Editing a nanobody against a Rieske domain-containing protein

The surface this nanobody covers is a patch of strands and loops on a Rieske domain-containing protein from Gammaproteobacteria. It combines a small group of hydrophobic side chains with many polar and charged ones. Every structure and every effect on binding here comes from a computational prediction, and nothing is measured.

Target sequence: MSDQRIVFSEDLQDGELRAIEHEGLHLLISRVAGQYFVTDNLCSHGRVLLSKGKLRGQHIICPLHGARFDVTTGQCLSGPTQQPLKTYPTERSTGELTILLEADESL

Starting nanobody: QVQLVESGGGLVQAGGSLRLSCAASGNTFSNYIMGWYRQTPGSQRELVATILMSKYPPAGNTNYVDSVKGRFTISGDNAKNTVYLQMSSLKPEDTAVYYCNLYAYDFEEDEDYDYWGQGTQVTVSS

A model of the two together, with the target as the first chain:
């Protein structure tokens, strides 16, 4: 069974971001109002890391093309594409955030 | 503006249950975060649970402080802009003032909004 989870050590303040990479996945971790949200870190057109931008409230802006996303839902709010970011469920425990990856290994 | 109206606090024996509710009257945000925080005298306010309130999928993403997992459940009714905290298996250390919170960001004004209720006392006797 491949790992279906990533564990991240909590150390973010509200309004902070962290980029992580796991087995080819580029993930963006954001903290908003005491809650962590995890999305893809690549802009939906695949060329730019969103973590290079700045989180304003719950919105992240792609630094090159101005696409704007809500990190809590993945919704694309503006920009050259309407494609949303993938979101990842999380579970929180003492000092740790567990990110749940989708499994598609059924045969 | 948004006003938070809390209810459901009180005195309960250890092992008992309470249900808190908080309605966000005047809310016009379509995507916002509501939650419950608690505070004891001499301590900073502590996050208890939060829930993503959104009219769009995937709504209902929740977060809990570790000490309440398995005992407390946060839920939301988006149509009523209301959040609930079902508290079960209460312990004396859960004694605190519980505050409802609503956080939203207004993109057009470039403003964070952070609304708080007046708090409701929960007292758990041993």
């Amino acid at each position: 069974m491949s790992d279906q989870r990533i564990v991240f050590s909590e150390d973010l303040q509200d309004g902070e971001l962290r980029a992580i990479e796991h087995e080819g996945l580029h993930l963006l971790i954001s903290r908003v109002a005491g809650q962590y949200f995890v999305t893809d870190n690549l802009c939906s057109h695949g060329r730019v890391l969103l973590s290079k931008g700045k989180l304003r409230g719950q919105h992240i802006i792609c630094p090159l093309h101005g696409a704007r996303f809500d990190v809590t839902t993945g919704q694309c709010l503006s920009g050259p594409t309407q494609q949303p970011l993938k979101t990842y469920p999380t579970e929180r425990s003492t000092g740790e955030l567990t990110i749940l990856l989708e499994a598609d290994e059924s045969l | 503006q948004v006003q938070l109206v809390e209810s459901g606090g009180g005195l309960v024996q250890a092992g008992g249950s309470l249900r808190l509710s908080c309605a966000a009257s005047g809310n016009t945000f379509s995507n916002y975060i509501m939650g419950w925080y608690r505070q004891t005298p001499g301590s900073q306010r502590e996050l208890v649970a939060t829930i993503l309130m959104s009219k769009y999928p995937p709504a209902g993403n929740t977060n809990y402080v570790d000490s309440v997992k398995g005992r407390f459940t946060i839920s939301g009714d988006n149509a009523k802009n209301t959040v609930y905290l079902q508290m079960s298996s209460l312990k004396p250390e859960d004694t605190a003032v519980y505050y409802c919170n609503l956080y939203a960001y207004d993109f057009e004004e470039d403003e964070d909004y952070d609304y708080w209720g007046q708090g409701t006392q929960v007292t758990v006797s041993s």

Numbering is sequential along each chain and follows no antibody scheme. The binder's variable loops, CDR1 to CDR3, cover the target's hydrophobic Val32, Ala33 and Phe37, along with its stretches from Arg56 to His59 and Arg68 to Thr73. The binder's framework meets target Gly34, Gln35 and Arg92 to Thr94. Each candidate is made from the incumbent, the best design so far, and compared with it.

Candidate 1 edits binder Asp114 to His, in CDR3. The aspartate has no lasting contact with the target. The sequence containing this edit is predicted to bind much more tightly, and it becomes the incumbent. The histidine makes no lasting contact either, so contacts do not explain the gain. Removing a negative charge from this very acidic loop may change how it sits.

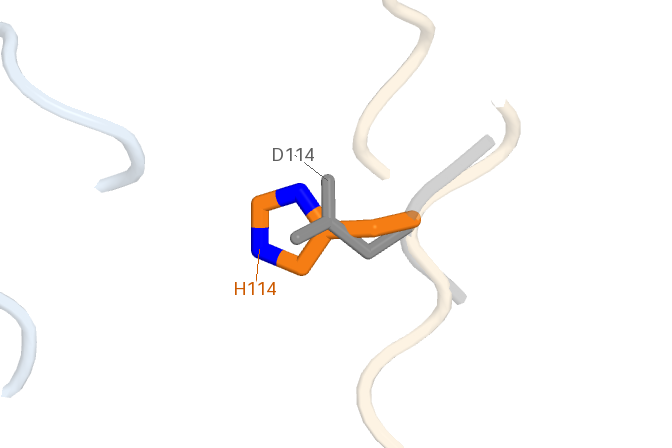
Binder Asp114 to His, with the old side chain gray and the new one orange; target residues, blue in close-ups, are too distant to appear. The close-ups each come from a single predicted structure, whose polar contacts are dashed; the text goes by what most predictions agree on, which may be fewer bonds.

Candidate 2 edits binder Asn31 to Met in CDR1 and Asp110 to Thr in CDR3. The asparagine hydrogen bonds to target Asp70, while the aspartate only grazes target Arg56 in this incumbent. The variant, modelled against the target, shows a large loss in affinity and is dropped. It cannot be placed on the target reliably. Methionine cannot replace the asparagine's hydrogen bond, a plausible cost, but either edit could be responsible.

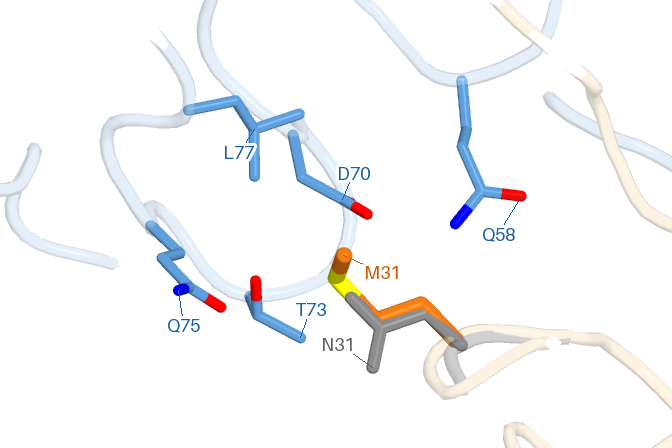
Binder Asn31 to Met, with target Gln58, Asp70, Thr73, Gln75 and Leu77.

Candidate 3 edits binder Tyr103 to Leu, in CDR3. The tyrosine rests against target Val32 and Ala33. Following this edit, the binder is expected to hold the target far less tightly, so the tyrosine stays. No dependable binding arrangement emerges. Hydrophobic character alone seems insufficient here, perhaps because leucine lacks the ring's reach and flat face.

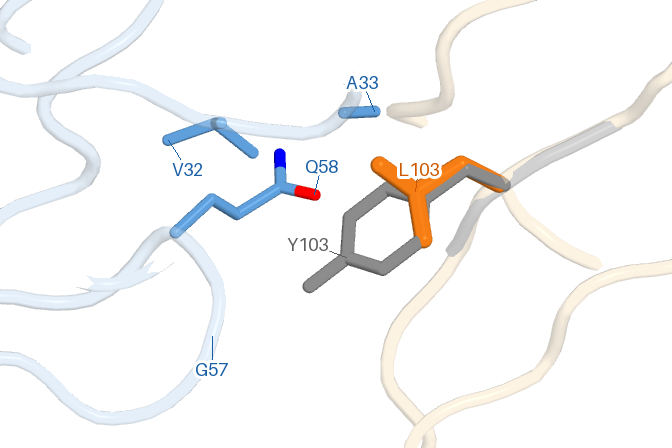
Binder Tyr103 to Leu, laid onto the earlier design's pose, with target Val32, Ala33, Gly57 and Gln58.

Candidate 4 edits binder Asn31 to His, at the CDR1 position that hydrogen bonds to target Asp70. The sequence containing the histidine is predicted to bind much more loosely and is set aside. The ring only brushes target Gln58 and Asp70. Binder Ile33 also leaves target Val32, binder Tyr56 leaves target Thr73, and binder Asn61 loses its backbone hydrogen bond to target Gln35. The compact amide probably offers a bonding geometry that the bulkier ring cannot copy.

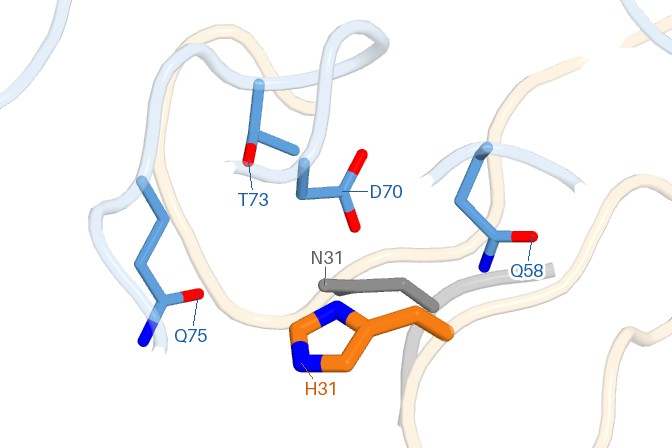
Binder Asn31 to His, with target Gln58, Asp70, Thr73 and Gln75.

Candidate 5 edits binder Tyr105 to Leu, in CDR3. The tyrosine lies across target Arg56, Gly57 and His59. Assessed against the target, the variant shows a large computed loss in affinity, and the incumbent stands. Leucine instead meets target Phe37 and makes a backbone hydrogen bond to target Gln58, while contacts with target Val32, Gly34 and Thr73 are lost elsewhere. This suggests that the binder shifts once the ring is gone.

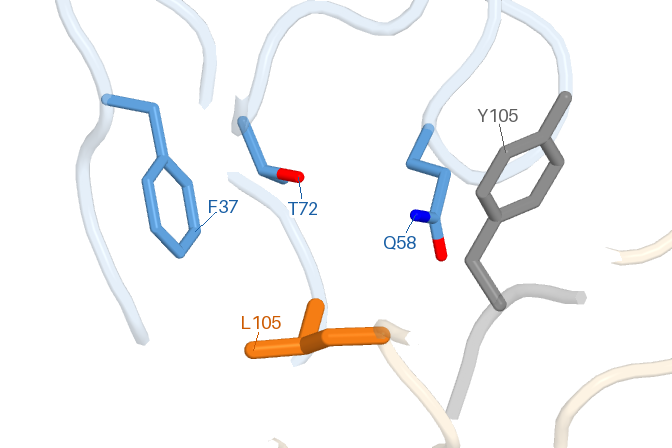
Binder Tyr105 to Leu, the old binder laid onto the new pose, with target Phe37, Gln58 and Thr72.

Candidate 6 edits binder Phe107 to Asn, in CDR3. The phenylalanine leans on target Arg68. Following the edit, the binder is expected to bind about as tightly as the incumbent, which is retained. Asparagine touches target His59 instead. In the framework, binder Asn63 gains packing against target Arg92 and binder Asp66 loses it against target Thr94. The aromatic ring appears dispensable here.

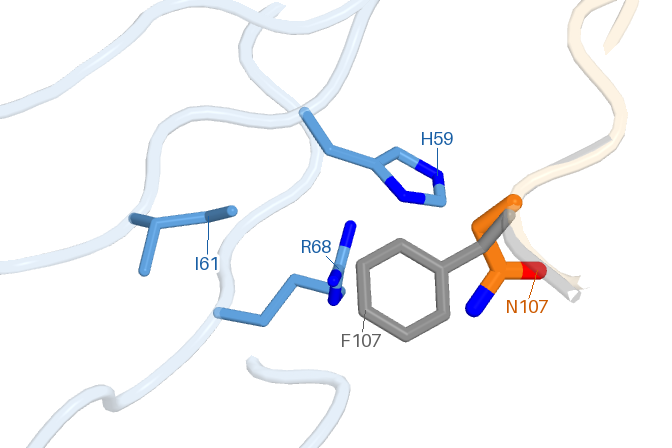
Binder Phe107 to Asn, with target His59, Ile61 and Arg68.

Candidate 7 edits binder Thr50 to Ile in CDR2 and Tyr105 to Trp in CDR3. The threonine hydrogen bonds to target Gln35, and the tyrosine covers target Arg56, Gly57 and His59. The sequence containing both is predicted to bind far more loosely and is discarded. Its placement is too uncertain to read contacts from. A missing hydroxyl and an oversized ring could each contribute.

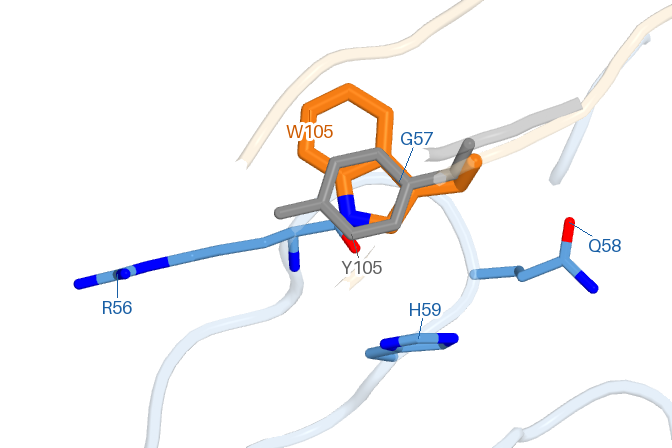
Binder Tyr105 to Trp, laid onto the earlier design's pose, with target Arg56, Gly57, Gln58 and His59.

Candidate 8 edits binder Pro58 to Gln in CDR2 and Phe107 to Arg in CDR3. The proline touches target Thr73 and the phenylalanine target Arg68. This variant, modelled against the target, gains affinity and becomes the incumbent, carrying both edits alongside His114.

Binder Gln58 keeps the contact with target Thr73 and adds a hydrogen bond to target Thr87. Binder Arg107 lies against target His59 and Arg68, despite sharing the latter's positive charge. Binder Asn63 gains packing against target Arg92, while some packing against target Ala33 and Thr94 is lost. The added hydrogen bond, which proline's side chain cannot make, is an appealing explanation, but neither edit is tested alone.

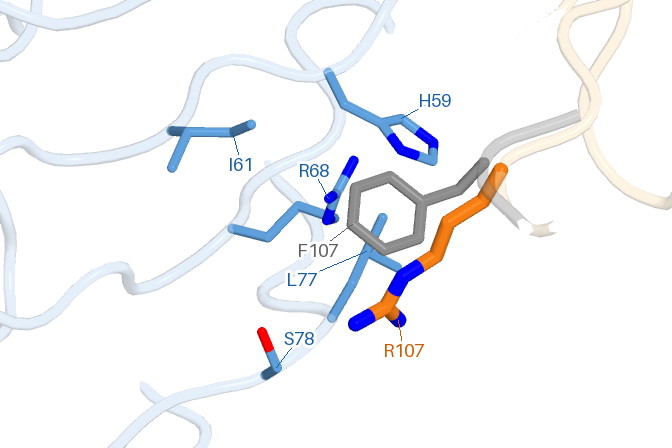
Binder Phe107 to Arg, with target His59, Ile61, Arg68, Leu77 and Ser78.

Candidate 9 edits binder Tyr103 to Thr, replacing the ring that sits on target Val32 and Ala33. After this edit the binder is expected to bind much less tightly, and the incumbent stays. Threonine reaches only target Ala33, binder Tyr105 comes away from target Arg56 and Gly57, and binder Arg107 leaves target His59. New hydrogen bonds from binder Asn31 to target Gln58 and Thr72 do not compensate. The tyrosine may both cover the hydrophobic patch and position the rest of CDR3.

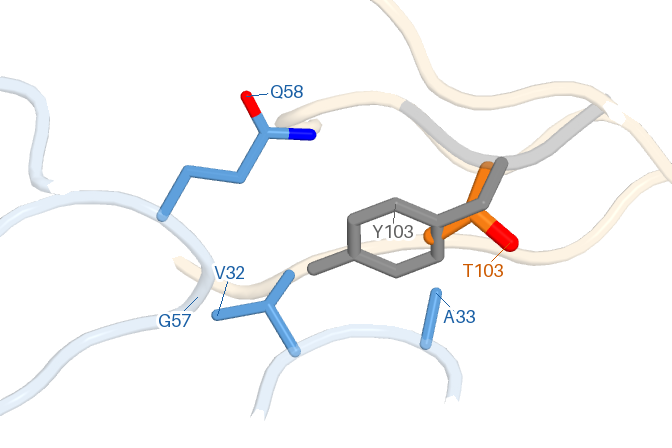
Binder Tyr103 to Thr, with target Val32, Ala33, Gly57 and Gln58.

Candidate 10 edits binder Arg107 to Gln. The arginine contacts target His59 and the similarly charged Arg68. The sequence containing glutamine binds with essentially unchanged predicted tightness, so arginine is kept. Glutamine preserves both contacts without the like charge, which suggests that the charge is neither a serious penalty nor a requirement.

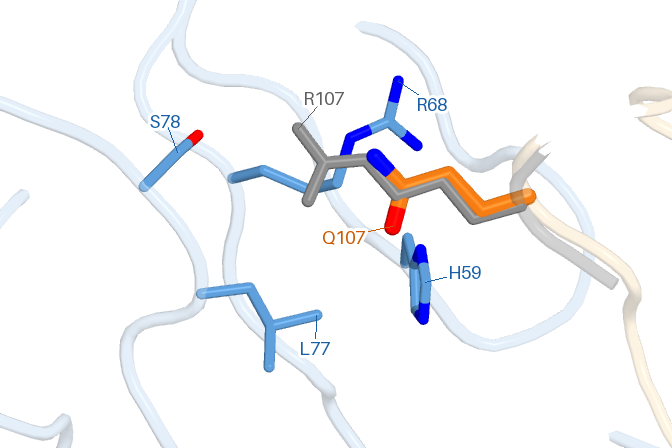
Binder Arg107 to Gln, with target His59, Arg68, Leu77 and Ser78.

Candidate 11 edits binder Ile51 to Thr in CDR2 and Tyr105 to Gln in CDR3. The isoleucine hardly reaches target Gln35, while the tyrosine spans target Arg56, Gly57 and His59. Against the target, the variant shows a computed loss in affinity and is not kept.

The threonine remains marginal to the interface. The glutamine hydrogen bonds to the backbone of target Arg56 and Gln58 and lies along Gly57 to His59, while binder Arg107 trades target His59 and Arg68 for Leu77. New polar bonds may not repay the loss of a broad ring, though the threonine could also unsettle CDR2.

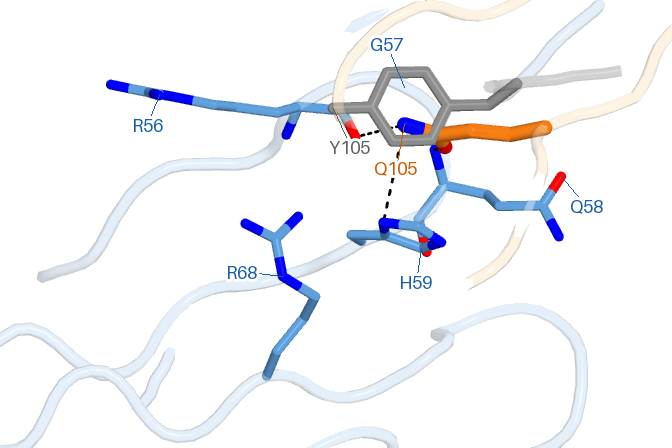
Binder Tyr105 to Gln, with target Arg56, Gly57, Gln58, His59 and Arg68.

Candidate 12 edits binder Ile33 to Leu in CDR1 and Arg107 to Ile in CDR3. Ile33 nestles against target Val32 and Phe37, and the arginine against target His59 and Arg68. Following these edits, the binder is expected to bind far less tightly, and neither is carried forward. Leu33 keeps both partners, while Ile107 keeps only target His59. So small a change in contacts does not explain the size of the loss.

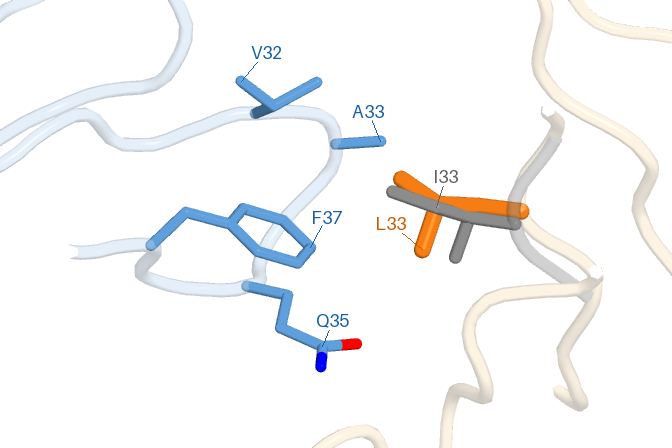
Binder Ile33 to Leu, with target Val32, Ala33, Gln35 and Phe37.

Candidate 13 edits binder Tyr103 to Phe and Asp110 to Glu, both in CDR3. The tyrosine touches target Val32 and Ala33, and in this incumbent the aspartate forms a salt bridge with target Arg56. The sequence containing the pair is predicted to bind much more loosely and is dropped.

Phenylalanine keeps the tyrosine's partners and adds target Gly57 and Gln58, but glutamate finds no stable partner. Some packing against target Thr72, Arg92 and Ser93 disappears, although a few contacts form elsewhere. The salt bridge may depend on side-chain length as well as charge, and the missing tyrosine hydroxyl may matter too.

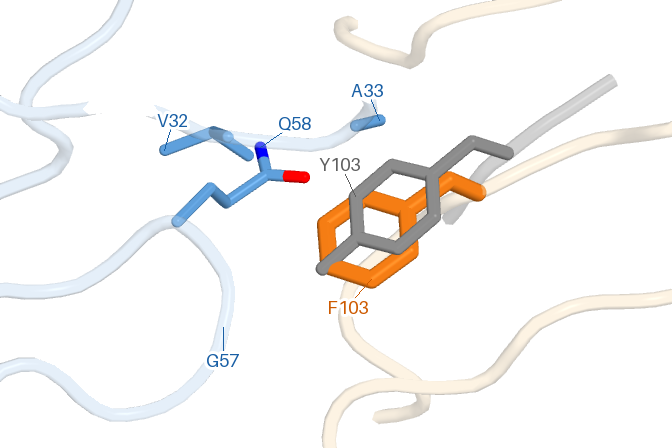
Binder Tyr103 to Phe, with target Val32, Ala33, Gly57 and Gln58.

Candidate 14 pairs binder Tyr103 to Phe with Arg107 to Gly. The tyrosine meets target Val32 and Ala33, the arginine target His59 and Arg68. Modelled against the target, this variant loses affinity, and the incumbent holds. Phenylalanine covers target Val32, Ala33 and Gly57, glycine makes no lasting contact, and binder Asp66 and Lys69 lose their hydrogen bonds to the target backbone. Both candidates with Phe103 fall behind, hinting that the hydroxyl matters, but glycine could also make the loop too flexible.

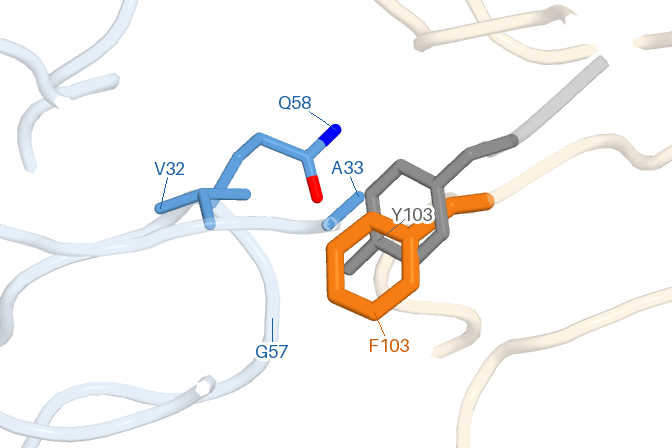
Binder Tyr103 to Phe, beside target Val32, Ala33, Gly57 and Gln58.

Candidate 15 edits binder Ile33 to Pro in CDR1 and Leu52 to Val in CDR2. Both old residues touch target Phe37, with the isoleucine also on target Val32 and the leucine on target Thr72. With these edits, the binder is expected to bind far less tightly, so both are discarded. No trustworthy complex results. Proline may distort the backbone, and two shorter side chains probably leave the hydrophobic patch poorly covered.

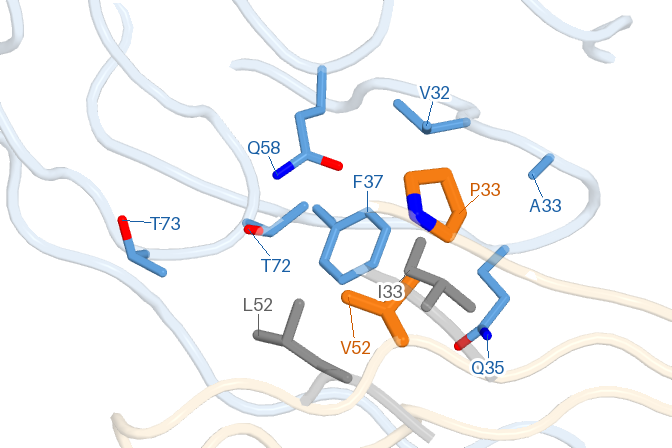
Binder Ile33 to Pro and Leu52 to Val, with target residues including Val32, Ala33, Phe37 and Thr72.

Candidate 16 edits binder Ala59 to Arg in CDR2 and Arg107 to Asp in CDR3. The alanine sits on target Pro89, the arginine on target His59 and Arg68. The sequence containing both is predicted to bind about as tightly as the incumbent and is not adopted. Binder Arg59 keeps target Pro89 and adds a salt bridge to target Glu102. Binder Asp107 touches only target His59, and binder Asn63 loses packing against target Arg92. The edits may offset each other, or both may matter little.

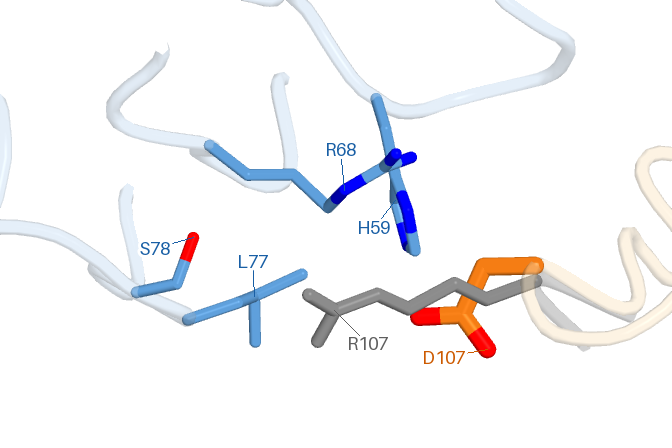
Binder Arg107 to Asp, with target His59, Arg68, Leu77 and Ser78.

Candidate 17 edits binder Thr50 to Ile alone. This CDR2 threonine hydrogen bonds to target Gln35. The variant, assessed against the target, shows a computed loss in affinity, so threonine stays. Isoleucine touches target Gln35 but has no hydroxyl to bond with it, and binder Asn63 loses its hydrogen bond to target Arg92. The target's amide seems to prefer a polar partner. The larger loss in candidate 7 suggests that Trp105 carries its own cost, although the incumbents differ.

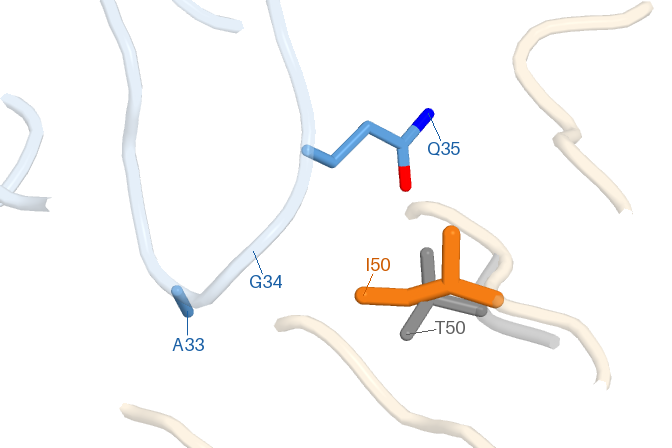
Binder Thr50 to Ile, with target Ala33, Gly34 and Gln35.

The best design overall is candidate 8, carrying Pro58 to Gln, Phe107 to Arg and Asp114 to His. It is predicted to bind far more tightly than the starting nanobody, with moderate confidence in the modelled interface.

Final nanobody: QVQLVESGGGLVQAGGSLRLSCAASGNTFSNYIMGWYRQTPGSQRELVATILMSKYPQAGNTNYVDSVKGRFTISGDNAKNTVYLQMSSLKPEDTAVYYCNLYAYDREEDEDYHYWGQGTQVTVSS

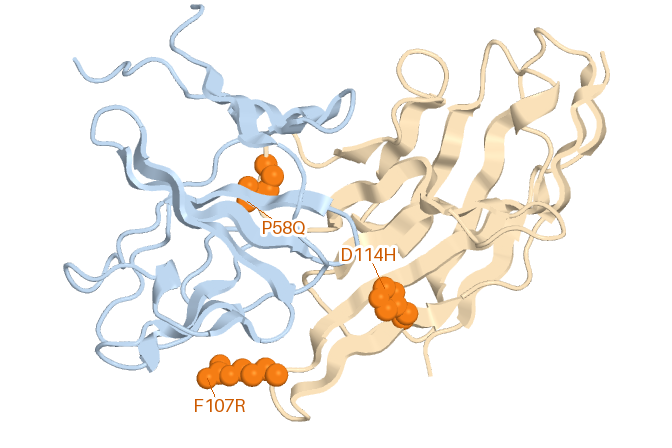
The whole final complex, with the target pale blue, the binder pale orange and the side chains that differ from the start as orange spheres.

For this target, the predictions favor closely fitted packing supported by specific polar bonds. Binder Ile33, Leu52 and Tyr103 cover the target's Val32, Ala33 and Phe37, while binder Tyr105 lies across target Arg56, Gly57 and His59. Tyrosine is preferred at both CDR3 sites over every replacement tried. Small hydrogen-bonding side chains are favored at binder Asn31, facing target Asp70, and binder Thr50, facing target Gln35. The case for keeping binder Ile33, Leu52 and Asp110, the partner of target Arg56, rests on paired edits only. The framework contacts of binder Leu47, Asn61, Asn63, Asp66 and Lys69 remain untested.

The predictions also favor histidine over aspartate at binder position 114, despite the lack of direct contact, and binder Gln58, which reaches target Thr87, in combination with Arg107. Binder position 107 accepts several polar side chains, whereas isoleucine and glycine there appear only in losing pairs. The edits to avoid are those that shrink either of the two tyrosines or put bulkier residues in place of the small hydrogen-bonding ones, and even conservative swaps at the hydrophobic patch or the salt bridge call for caution.